The starting design was an 83-residue minibinder that sat against an FAD/NAD(P)-binding domain-containing protein from Xanthomonadales, mainly through its first and fourth helices and a long loop. Every structure and effect described here was computed, and none was measured.

Target sequence: MGGGRVDVVVIGGGPAGLTAGIYLGRFLRSVVVLDAGNSRARYIPASHNCPGFPHGIAGEELLERLREQAEEFGATLVRARADGLEQVAGGFEVAAGGTSWRASKVILATGLADRLPDEPWAEEAIACGALRLCAVCDAFEARDGRVALMGPAAGLAGHARFLRGYTAQLAAIPTDRNLELDEVDGMRALGVEVFAHGGTMGFDGRRCRWRAADGRVSAFDTVYPYLGYEGRNALVADWGLEAGEEGELKVDRYQQTARPGLYAIGDVVSGLNQISVAVGQAAIAATHAHNSLPFVPRT

Starting binder sequence: SRVEEWKRRMLERIQRAMREAGEDDPEAREMYLRLLQMLNDLNEDDEPFFDDDYDGEDFFTGSPIQKLFRFLYEFKQRFLFRR

Structure prediction before any mutation:
């Protein structure tokens, strides 16, 4: 498929971007969704807090359903990684895979990249639920289990408090030496076992295991790594847009950035990184973009 | 059993990786067949990986299951993350 001119280019084919494509197609606008195939949603073995699926839905299946829906309503889905974005007269030019697209509006839905343990088994541990990236998403499924969280001292106690609401068998594994004594005491008062820095995480095919520096091994039904993430904002890194510490973009109430006609939705923006939020943001951005485009009466 | 269910799920993941790599790539197919052999060779009687009390060094390195994870990772790096 060659390039061309459309009303809107959506960059990213996760739940946010595909939903924006659905809305714009149903508004009878021309829309291209550029999808590199790297959505964070593909890591979800089963989502139980996505509305409409009382028995849960796998992230890959959700993406397939959203792609089908977007194509049904006229969005063009292109498997390509966008590698350039320029503001031009009358809109934007988006480069992807040796072609380019001209658009009046652009919606960034490029998501984030989680920082995973640097281990060859990490994806397999995620697939079986031994390693989980999102406590808001699935701590319910880990309830009453033997759970660990791991991460830098900053934020560790708060994450531990959240998870302590789901299980009495909680361990906190700091990844740096910056944990203050009052933070340790606070976590212990909540019944959290606080480990020393300096061990090694392994995976036995079913559970993650932690070998402490003294050689003692602990096994966990589930580990939550809070190792951070990076917002995928490279296309606009030089644009001077306001961003948070992890690169997440700031937007107004219509999901518009400081550049008129450039929107950002989903995990690339500041806020709660949840599918329900992402699809809601997509609805808001797509509607505003549609209403800001020239009126074309039906003939 | 737990081991048989685990092997079935692992097989599905290996098959998915091969589909994503492209069915007509002969190098990918060769590594895929090796992955299937490594998976088939895992034996419940010979593998302590489901023993809750096992704390041996090979949970962290060197066991047949760890070699399988390493090989699958290398397969994905070579064939799924190429341009």
């Amino acid at each position: 498929m060659g390039g061309g001119r459309v009303d809107v280019v959506v960059i990213g084919g996760g739940p946010a971007g595909l939903t924006a494509g659905i809305y714009l197609g149903r508004f009878l606008r021309s829309v291209v969704v550029l999808d590199a195939g790297n959505s964070r949603a593909r890591y979800i073995p089963a989502s139980h807090n996505c509305p409409g699926f009382p028995h849960g839905i796998a992230g890959e299946e959700l993406l397939e359903r959203l792609r089908e829906q977007a194509e049904e309503f006229g969005a063009t889905l292109v498997r390509a990684r966008a590698d350039g974005l320029e503001q031009v007269a009358g809109g934007f030019e988006v480069a992807a895979g040796g072609t380019s697209w001209r658009a009046s509006k652009v919606i960034l839905a490029t998501g984030l990249a989680d920082r995973l343990p640097d281990e060859p088994w990490a994806e397999e541990a995620i697939a079986c639920g031994a390693l989980r990236l999102c406590a808001v998403c699935d701590a319910f499924e880990a309830r009453d289990g033997r759970v660990a969280l791991m991460g830098p001292a900053a934020g560790l106690a708060g994450h531990a408090r959240f998870l302590r609401g789901y299980t009495a068998q909680l361990a906190a594994i700091p990844t740096d030496r910056n944990l203050e004594l009052d933070e340790v005491d606070g976590m212990r008062a909540l019944g959290v076992e606080v480990f020393a820095h300096g061990g090694t995480m392994g995976f036995d095919g079913r559970r993650c295991r932690w070998r402490a520096a003294d050689g003692r091994v602990s096994a966990f039904d589930t580990v939550y790594p809070y190792l951070g993430y990076e917002g995928r904002n490279a296309l606009v890194a030089d644009w001077g847009l306001e961003a948070g510490e992890e690169g997440e973009l700031k937007v107004d109430r219509y999901q518009q950035t400081a550049r008129p006609g450039l929107y950002a939705i989903g995990d690339v923006v500041s806020g709660l990184n949840q599918i329900s939020v992402a699809v809601g943001q997509a609805a808001i951005a797509a509607t505003h973009a549609h209403n800001s485009l020239p009126f074309v009466p039906r003939t | 059993s737990r081991v048989e269910e685990w092997k079935r799920r692992m097989l599905e993941r290996i098959q998915r990786a091969m589909r994503e790599a492209g069915e007509d790539d002969p190098e990918a197919r060769e590594m895929y067949l090796r992955l299937l052999q490594m998976l088939n060779d895992l034996n419940e009687d010979d593998e302590p990986f489901f023993d809750d009390d096992y704390d041996g060094e090979d949970f962290f390195t060197g066991s047949p299951i760890q070699k399988l994870f390493r090989f699958l990772y290398e397969f994905k790096q070579r064939f799924l993350f190429r341009r």

The binder's loop lay along the target's strands, with Phe59 and Phe60 resting on them and backbone hydrogen bonds reaching target Arg209 and Arg211. Binder helices 1 and 4 met a target helix bearing Trp121, Glu123, Glu124 and Ala127. Binder Phe69 spanned the two regions, touching both that helix and target Phe203.

## Round 1: F60W

Carrying F60W, the binder was predicted to bind better than the starting design. Binder Phe60, in the loop, had rested on target Thr200, Met201, Gly202 and Arg211. Tryptophan kept these contacts and also reached target Arg209 and Val217, so its larger ring probably covered the strand surface more fully. The mutation was carried forward.

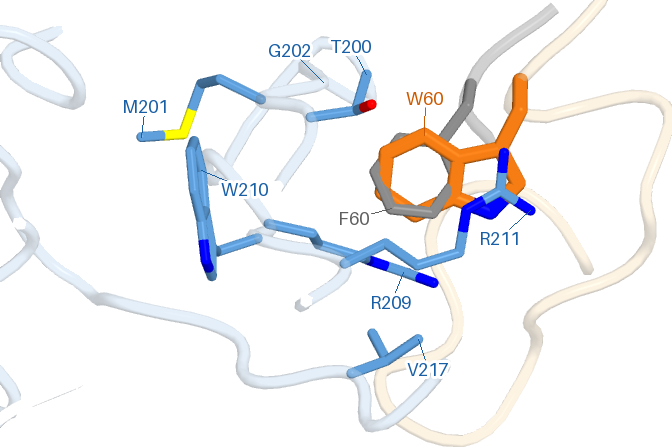
F60W beside target Thr200, Met201, Gly202, Arg209, Arg211 and Val217, with the old side chain in gray, the new one in orange and target residues in blue. Dashes in these pictures mark polar contacts in a single prediction; the description keeps to bonds found in a majority of the models.

## Round 2: E57W

The prediction made E57W a loser by a wide margin against the running best. There, binder loop residue Glu57 formed a salt bridge with target Arg211, whereas the variant could not be placed reliably on the target. Loss of the charge pair, the added bulk, or both may have been responsible.

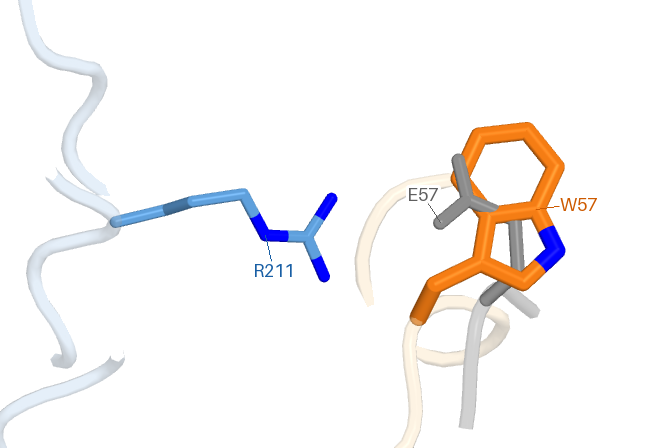
E57W shown with target Arg211.

## Round 3: D52Q+W60Y

Versus the running best, D52Q+W60Y was modelled as a much weaker binder. Binder Asp52 had formed salt bridges with target Arg206 and Arg207, while Trp60 covered the target's strands. Glutamine removes the charge and tyrosine offers a smaller ring, so either could have loosened the loop's hold. The variant had no dependable binding mode, and the two effects could not be separated.

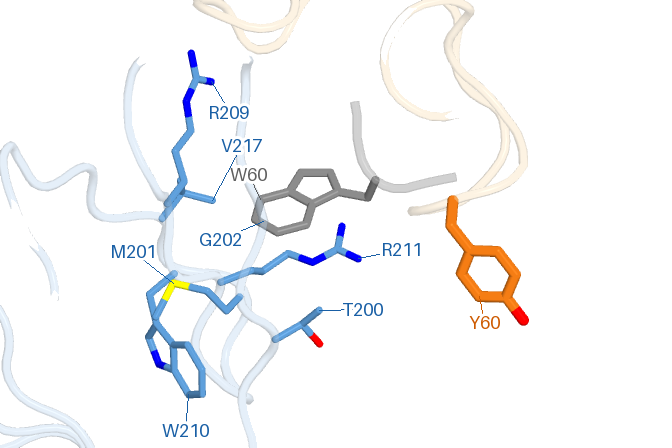
W60Y, overlaid on the earlier design's pose, with target Thr200, Met201, Gly202, Arg209, Arg211 and Val217.

## Round 4: D55A

D55A left predicted target engagement comparable to that of the running best. Binder loop residue Asp55 had touched target Val217; alanine made no lasting contact, although binder Asp52 gained packing against target Arg207. The aspartate side chain therefore seemed to contribute little. The mutation was not kept.

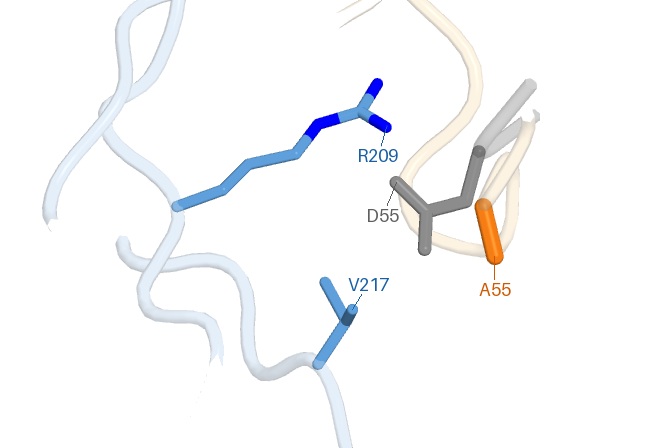
D55A shown with target Arg209 and Val217.

## Round 5: Q66I

With Q66I, the binder was expected to bind worse than the running best. Gln66, in binder helix 4, had hydrogen-bonded to the backbone of target Phe203. Isoleucine, whose side chain cannot form that bond, found no stable contact, and binder Met10 also lost its contact with target Glu124. This suggested that the exposed backbone needed a polar partner.

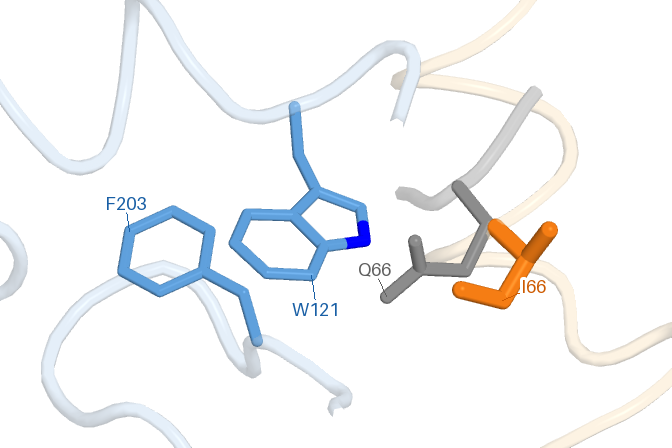
Q66I shown with target Trp121 and Phe203.

## Round 6: R13N

The binder with R13N was predicted to bind far less avidly than the running best. Arg13, in binder helix 1, had lain against target Glu124 and Ala127 and formed a salt bridge with the glutamate. No convincing complex emerged with asparagine, which is neutral and was probably too short to replace the packing.

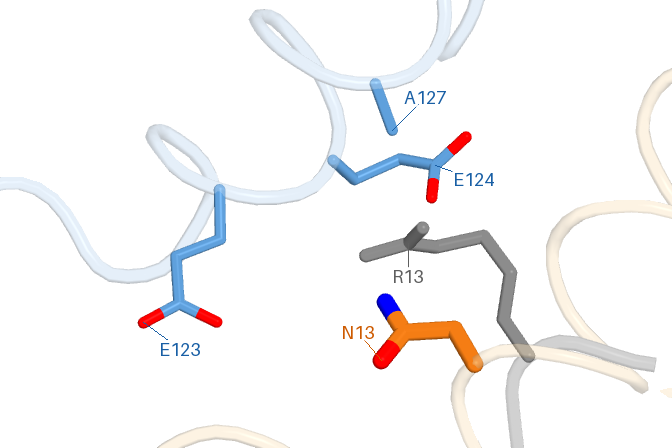
R13N shown with target Glu123, Glu124 and Ala127.

## Round 7: D55Y

Carrying D55Y, the binder was impaired in computed binding relative to the running best. Tyrosine touched target Val217 just as binder Asp55 had, so the contacts did not explain the decline. Since alanine had been tolerated, a bulky ring in this part of the loop was a likelier cause than the missing charge.

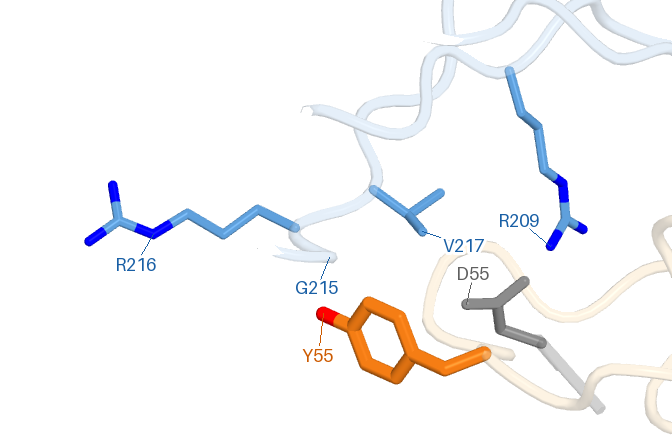
D55Y shown with target Arg209, Gly215, Arg216 and Val217.

## Round 8: K76N

K76N lost heavily to the running best in predicted binding. Lys76, in binder helix 4, had formed salt bridges with target Glu123 and Glu124, and the asparagine variant's position on the target was uncertain. As at binder position 13, this acidic patch appeared to call for a long, positively charged side chain.

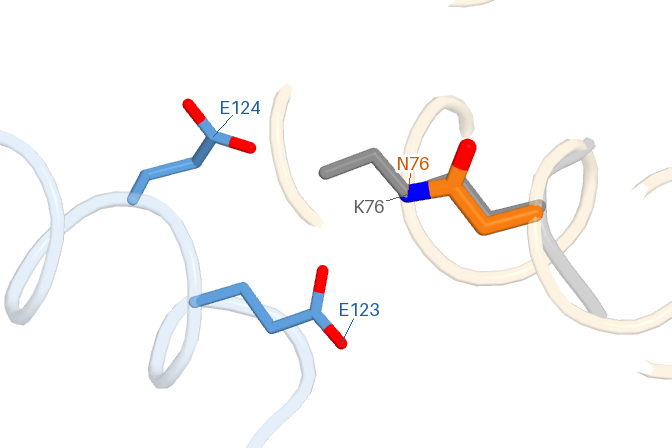
K76N, overlaid on the earlier design's pose, with target Glu123 and Glu124.

## Round 9: R13H+F59E

Versus the running best, R13H+F59E was predicted to be by far the weaker binder. Binder Arg13 had paired with target Glu124, and binder Phe59 had lain over target Gly202, Phe203, Asp204 and Arg209. Histidine is shorter than arginine and mostly uncharged, while glutamate would replace an aromatic ring with a negative charge near target Asp204. The variant gave no trustworthy arrangement, and either mutation or both could have caused the loss.

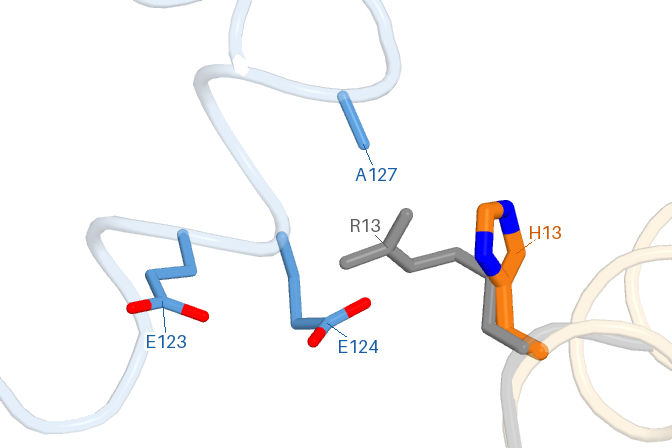
R13H, overlaid on the earlier design's pose, with target Glu123, Glu124 and Ala127.

## Round 10: R9F+K76R

R9F+K76R greatly improved modelled target engagement relative to the running best. Arg9, in binder helix 1, had made no persistent contact, whereas phenylalanine settled against target Glu124, Ala127 and Cys128. Binder Arg76 preserved the lysine's salt bridges with target Glu123 and Glu124 and added packing against Glu123, although binder Leu72 lost contact with target Glu124.

The ring plausibly buried a small nonpolar patch while arginine fitted the acidic one more closely, but neither mutation was tested alone. Both joined F60W in the running best.

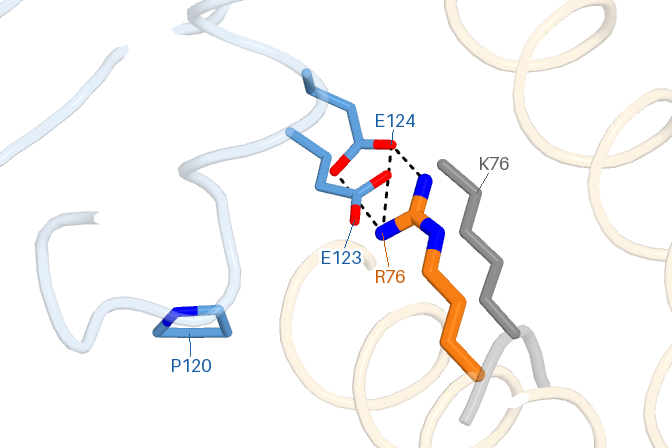
K76R shown with target Pro120, Glu123 and Glu124.

## Round 11: Y73H

With Y73H, the binder was expected to bind about as well as the running best. Tyr73, in binder helix 4, had rested on target Pro120, and histidine did likewise, consistent with the tendency of flat rings to stack on proline. Elsewhere, binder Asp55 gained contact with target Val217, and binder Asp52 lost its backbone hydrogen bond to target Arg209. Tyrosine was retained.

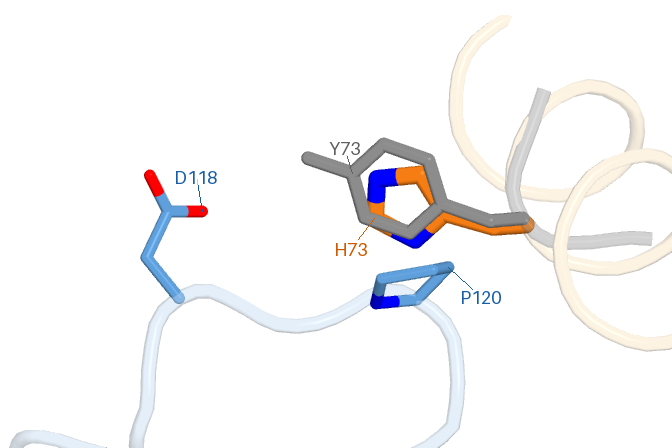
Y73H shown with target Asp118 and Pro120.

## Round 12: Q66A

The binder with Q66A was predicted to bind less avidly than the running best. Alanine gave up the hydrogen bond from binder Gln66 to the backbone of target Phe203 and supplied no replacement. The backbone bond between binder Asp52 and target Arg209 also disappeared. With both a small and a larger nonpolar residue faring worse, the missing amide seemed more important than size.

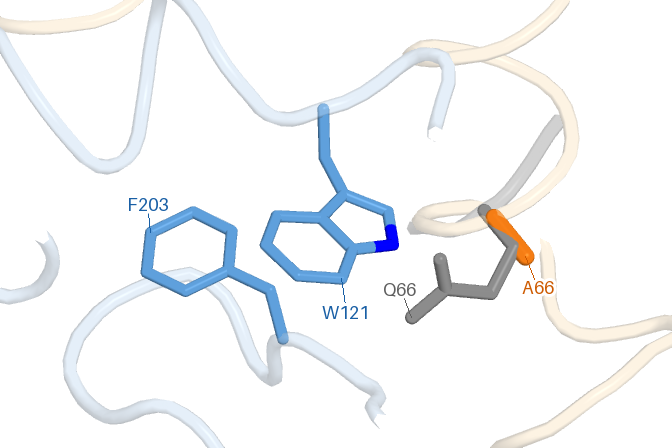
Q66A shown with target Trp121 and Phe203.

## Round 13: K67R

Carrying K67R, the binder was essentially unchanged from the running best in predicted binding. Neither lysine nor arginine at this position in binder helix 4 engaged the target consistently, which probably explained why a swap that preserved the charge mattered little. Lysine stayed.

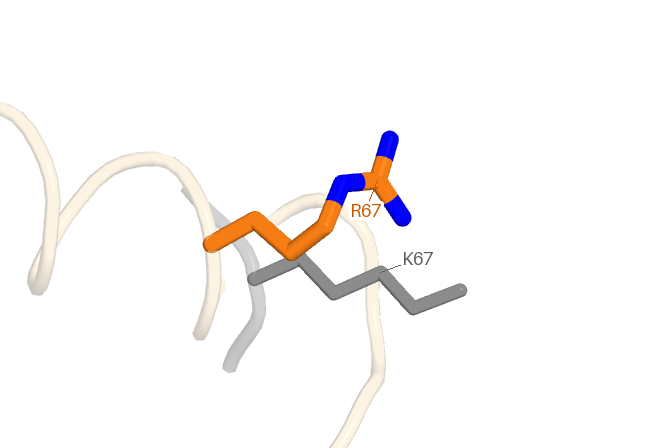
K67R, with no target residue near enough to be drawn.

## Round 14: D53T

D53T was rated neutral for computed binding against the running best. Binder loop residue Asp53 had only grazed target Arg209, and threonine had no regular partner. The neighboring binder Asp52 lost its backbone bond to Arg209, which again appeared dispensable. The mutation was not carried forward.

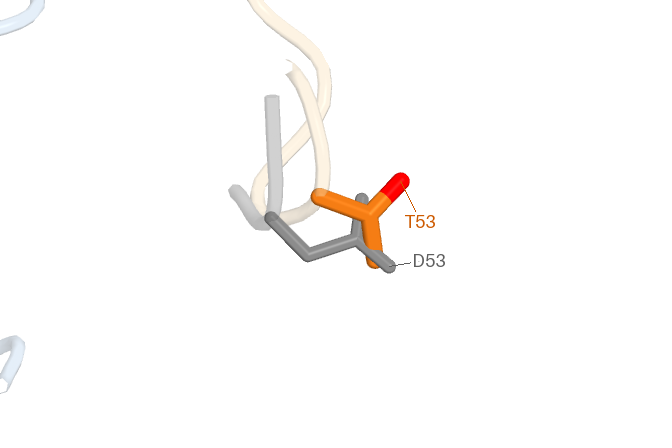
D53T, with no target residue close enough to appear.

## Round 15: Y73L

Versus the running best, Y73L was modelled as the weaker binder. Leucine still touched target Pro120, and binder Phe69 now did too. Binder Asp52 lost its backbone bond to target Arg209, but that had also happened in neutral variants, so the contacts gave no clear explanation. Given that histidine was tolerated, the proline may have favored an aromatic face over a branched aliphatic chain.

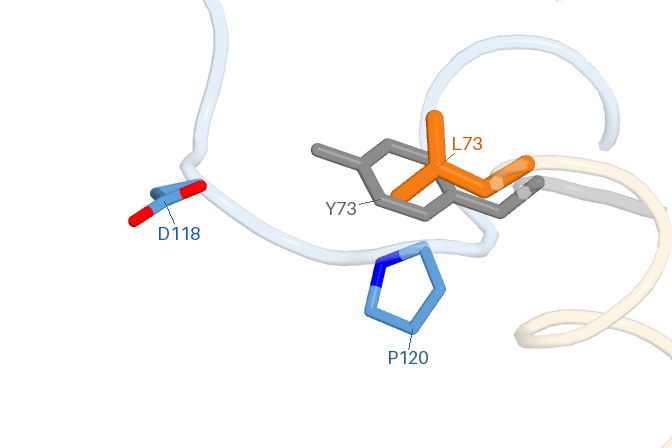
Y73L shown with target Asp118 and Pro120.

## Round 16: Q66G

With Q66G, the binder was expected to bind worse than the running best. Glycine removed the hydrogen bond to target Phe203, and binder Phe59 lost contact with that residue. Binder Asp52 lost both its backbone bond to target Arg209 and its unfavorable proximity to target Asp204. Glycine can also destabilize a helix, but the absent amide was the simplest inference covering every substitution at binder position 66.

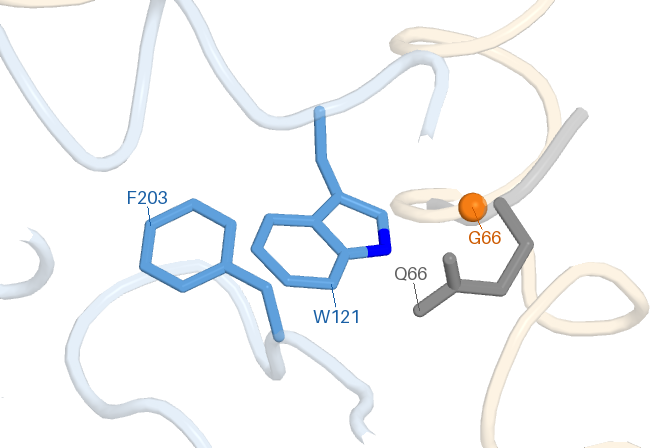
Q66G shown with target Trp121 and Phe203.

## Round 17: F81Y

The binder with F81Y was predicted to bind more avidly than the running best. Phe81, in a loop near the binder's C terminus, had made no sustained contact. Tyrosine hydrogen-bonded to target Glu123 and lay against it, suggesting that the added hydroxyl anchored the ring at the acidic patch. The mutation was kept.

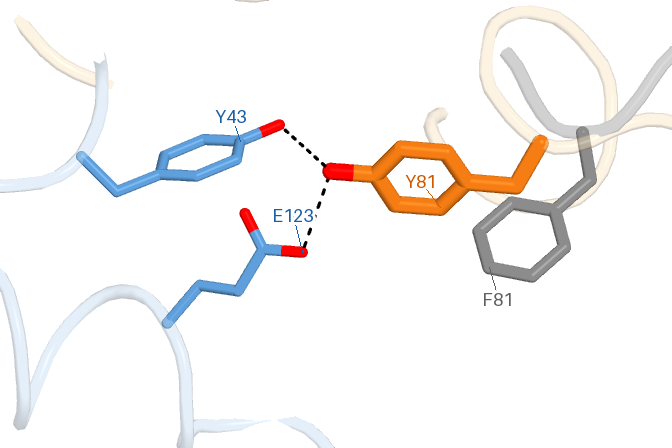
F81Y shown with target Tyr43 and Glu123.

## The overall best and the target's preferences

The best design of the series carried R9F+F60W+K76R+F81Y. It was predicted to bind far better than the starting design, and its interface was modelled with confidence.

Final binder sequence: SRVEEWKRFMLERIQRAMREAGEDDPEAREMYLRLLQMLNDLNEDDEPFFDDDYDGEDFWTGSPIQKLFRFLYEFRQRFLYRR

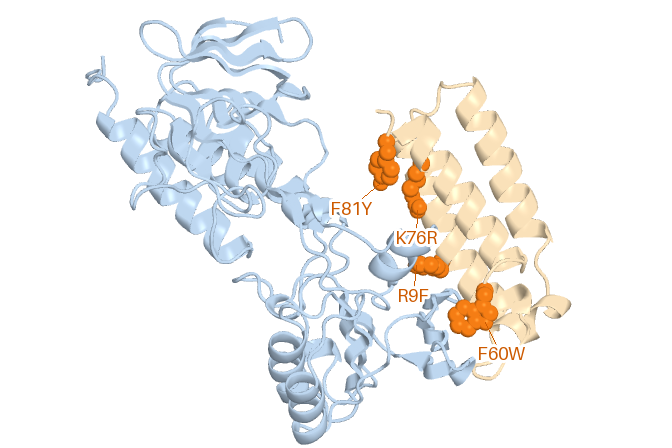
The final complex, with the target in pale blue, the binder in pale orange and the side chains changed by R9F+F60W+K76R+F81Y as orange spheres.

Against the target helix bearing Glu123 and Glu124, the predictions favored long, positive side chains at binder positions 13 and 76 and a hydrogen-bonding tyrosine at 81. Binder Phe9, over target Ala127 and Cys128, was favored jointly with Arg76. Binder position 73 did best with an aromatic ring on target Pro120, and position 66 with glutamine bonding to the backbone of target Phe203.

Along the target's strands, the predictions favored a broad tryptophan ring at binder position 60 and glutamate at 57, opposite target Arg211. They also supported keeping the binder's acidic Asp52 and aromatic Phe59, though each was changed only alongside another mutation; binder Phe69 remained in the interface but was never varied. Binder positions 53, 55 and 67 tolerated modest changes without benefit. The changes to avoid in the binder were replacing its salt-bridging residues at 13, 57 and 76 with neutral ones, removing the amide at 66, placing leucine at 73 and adding a bulky ring at 55.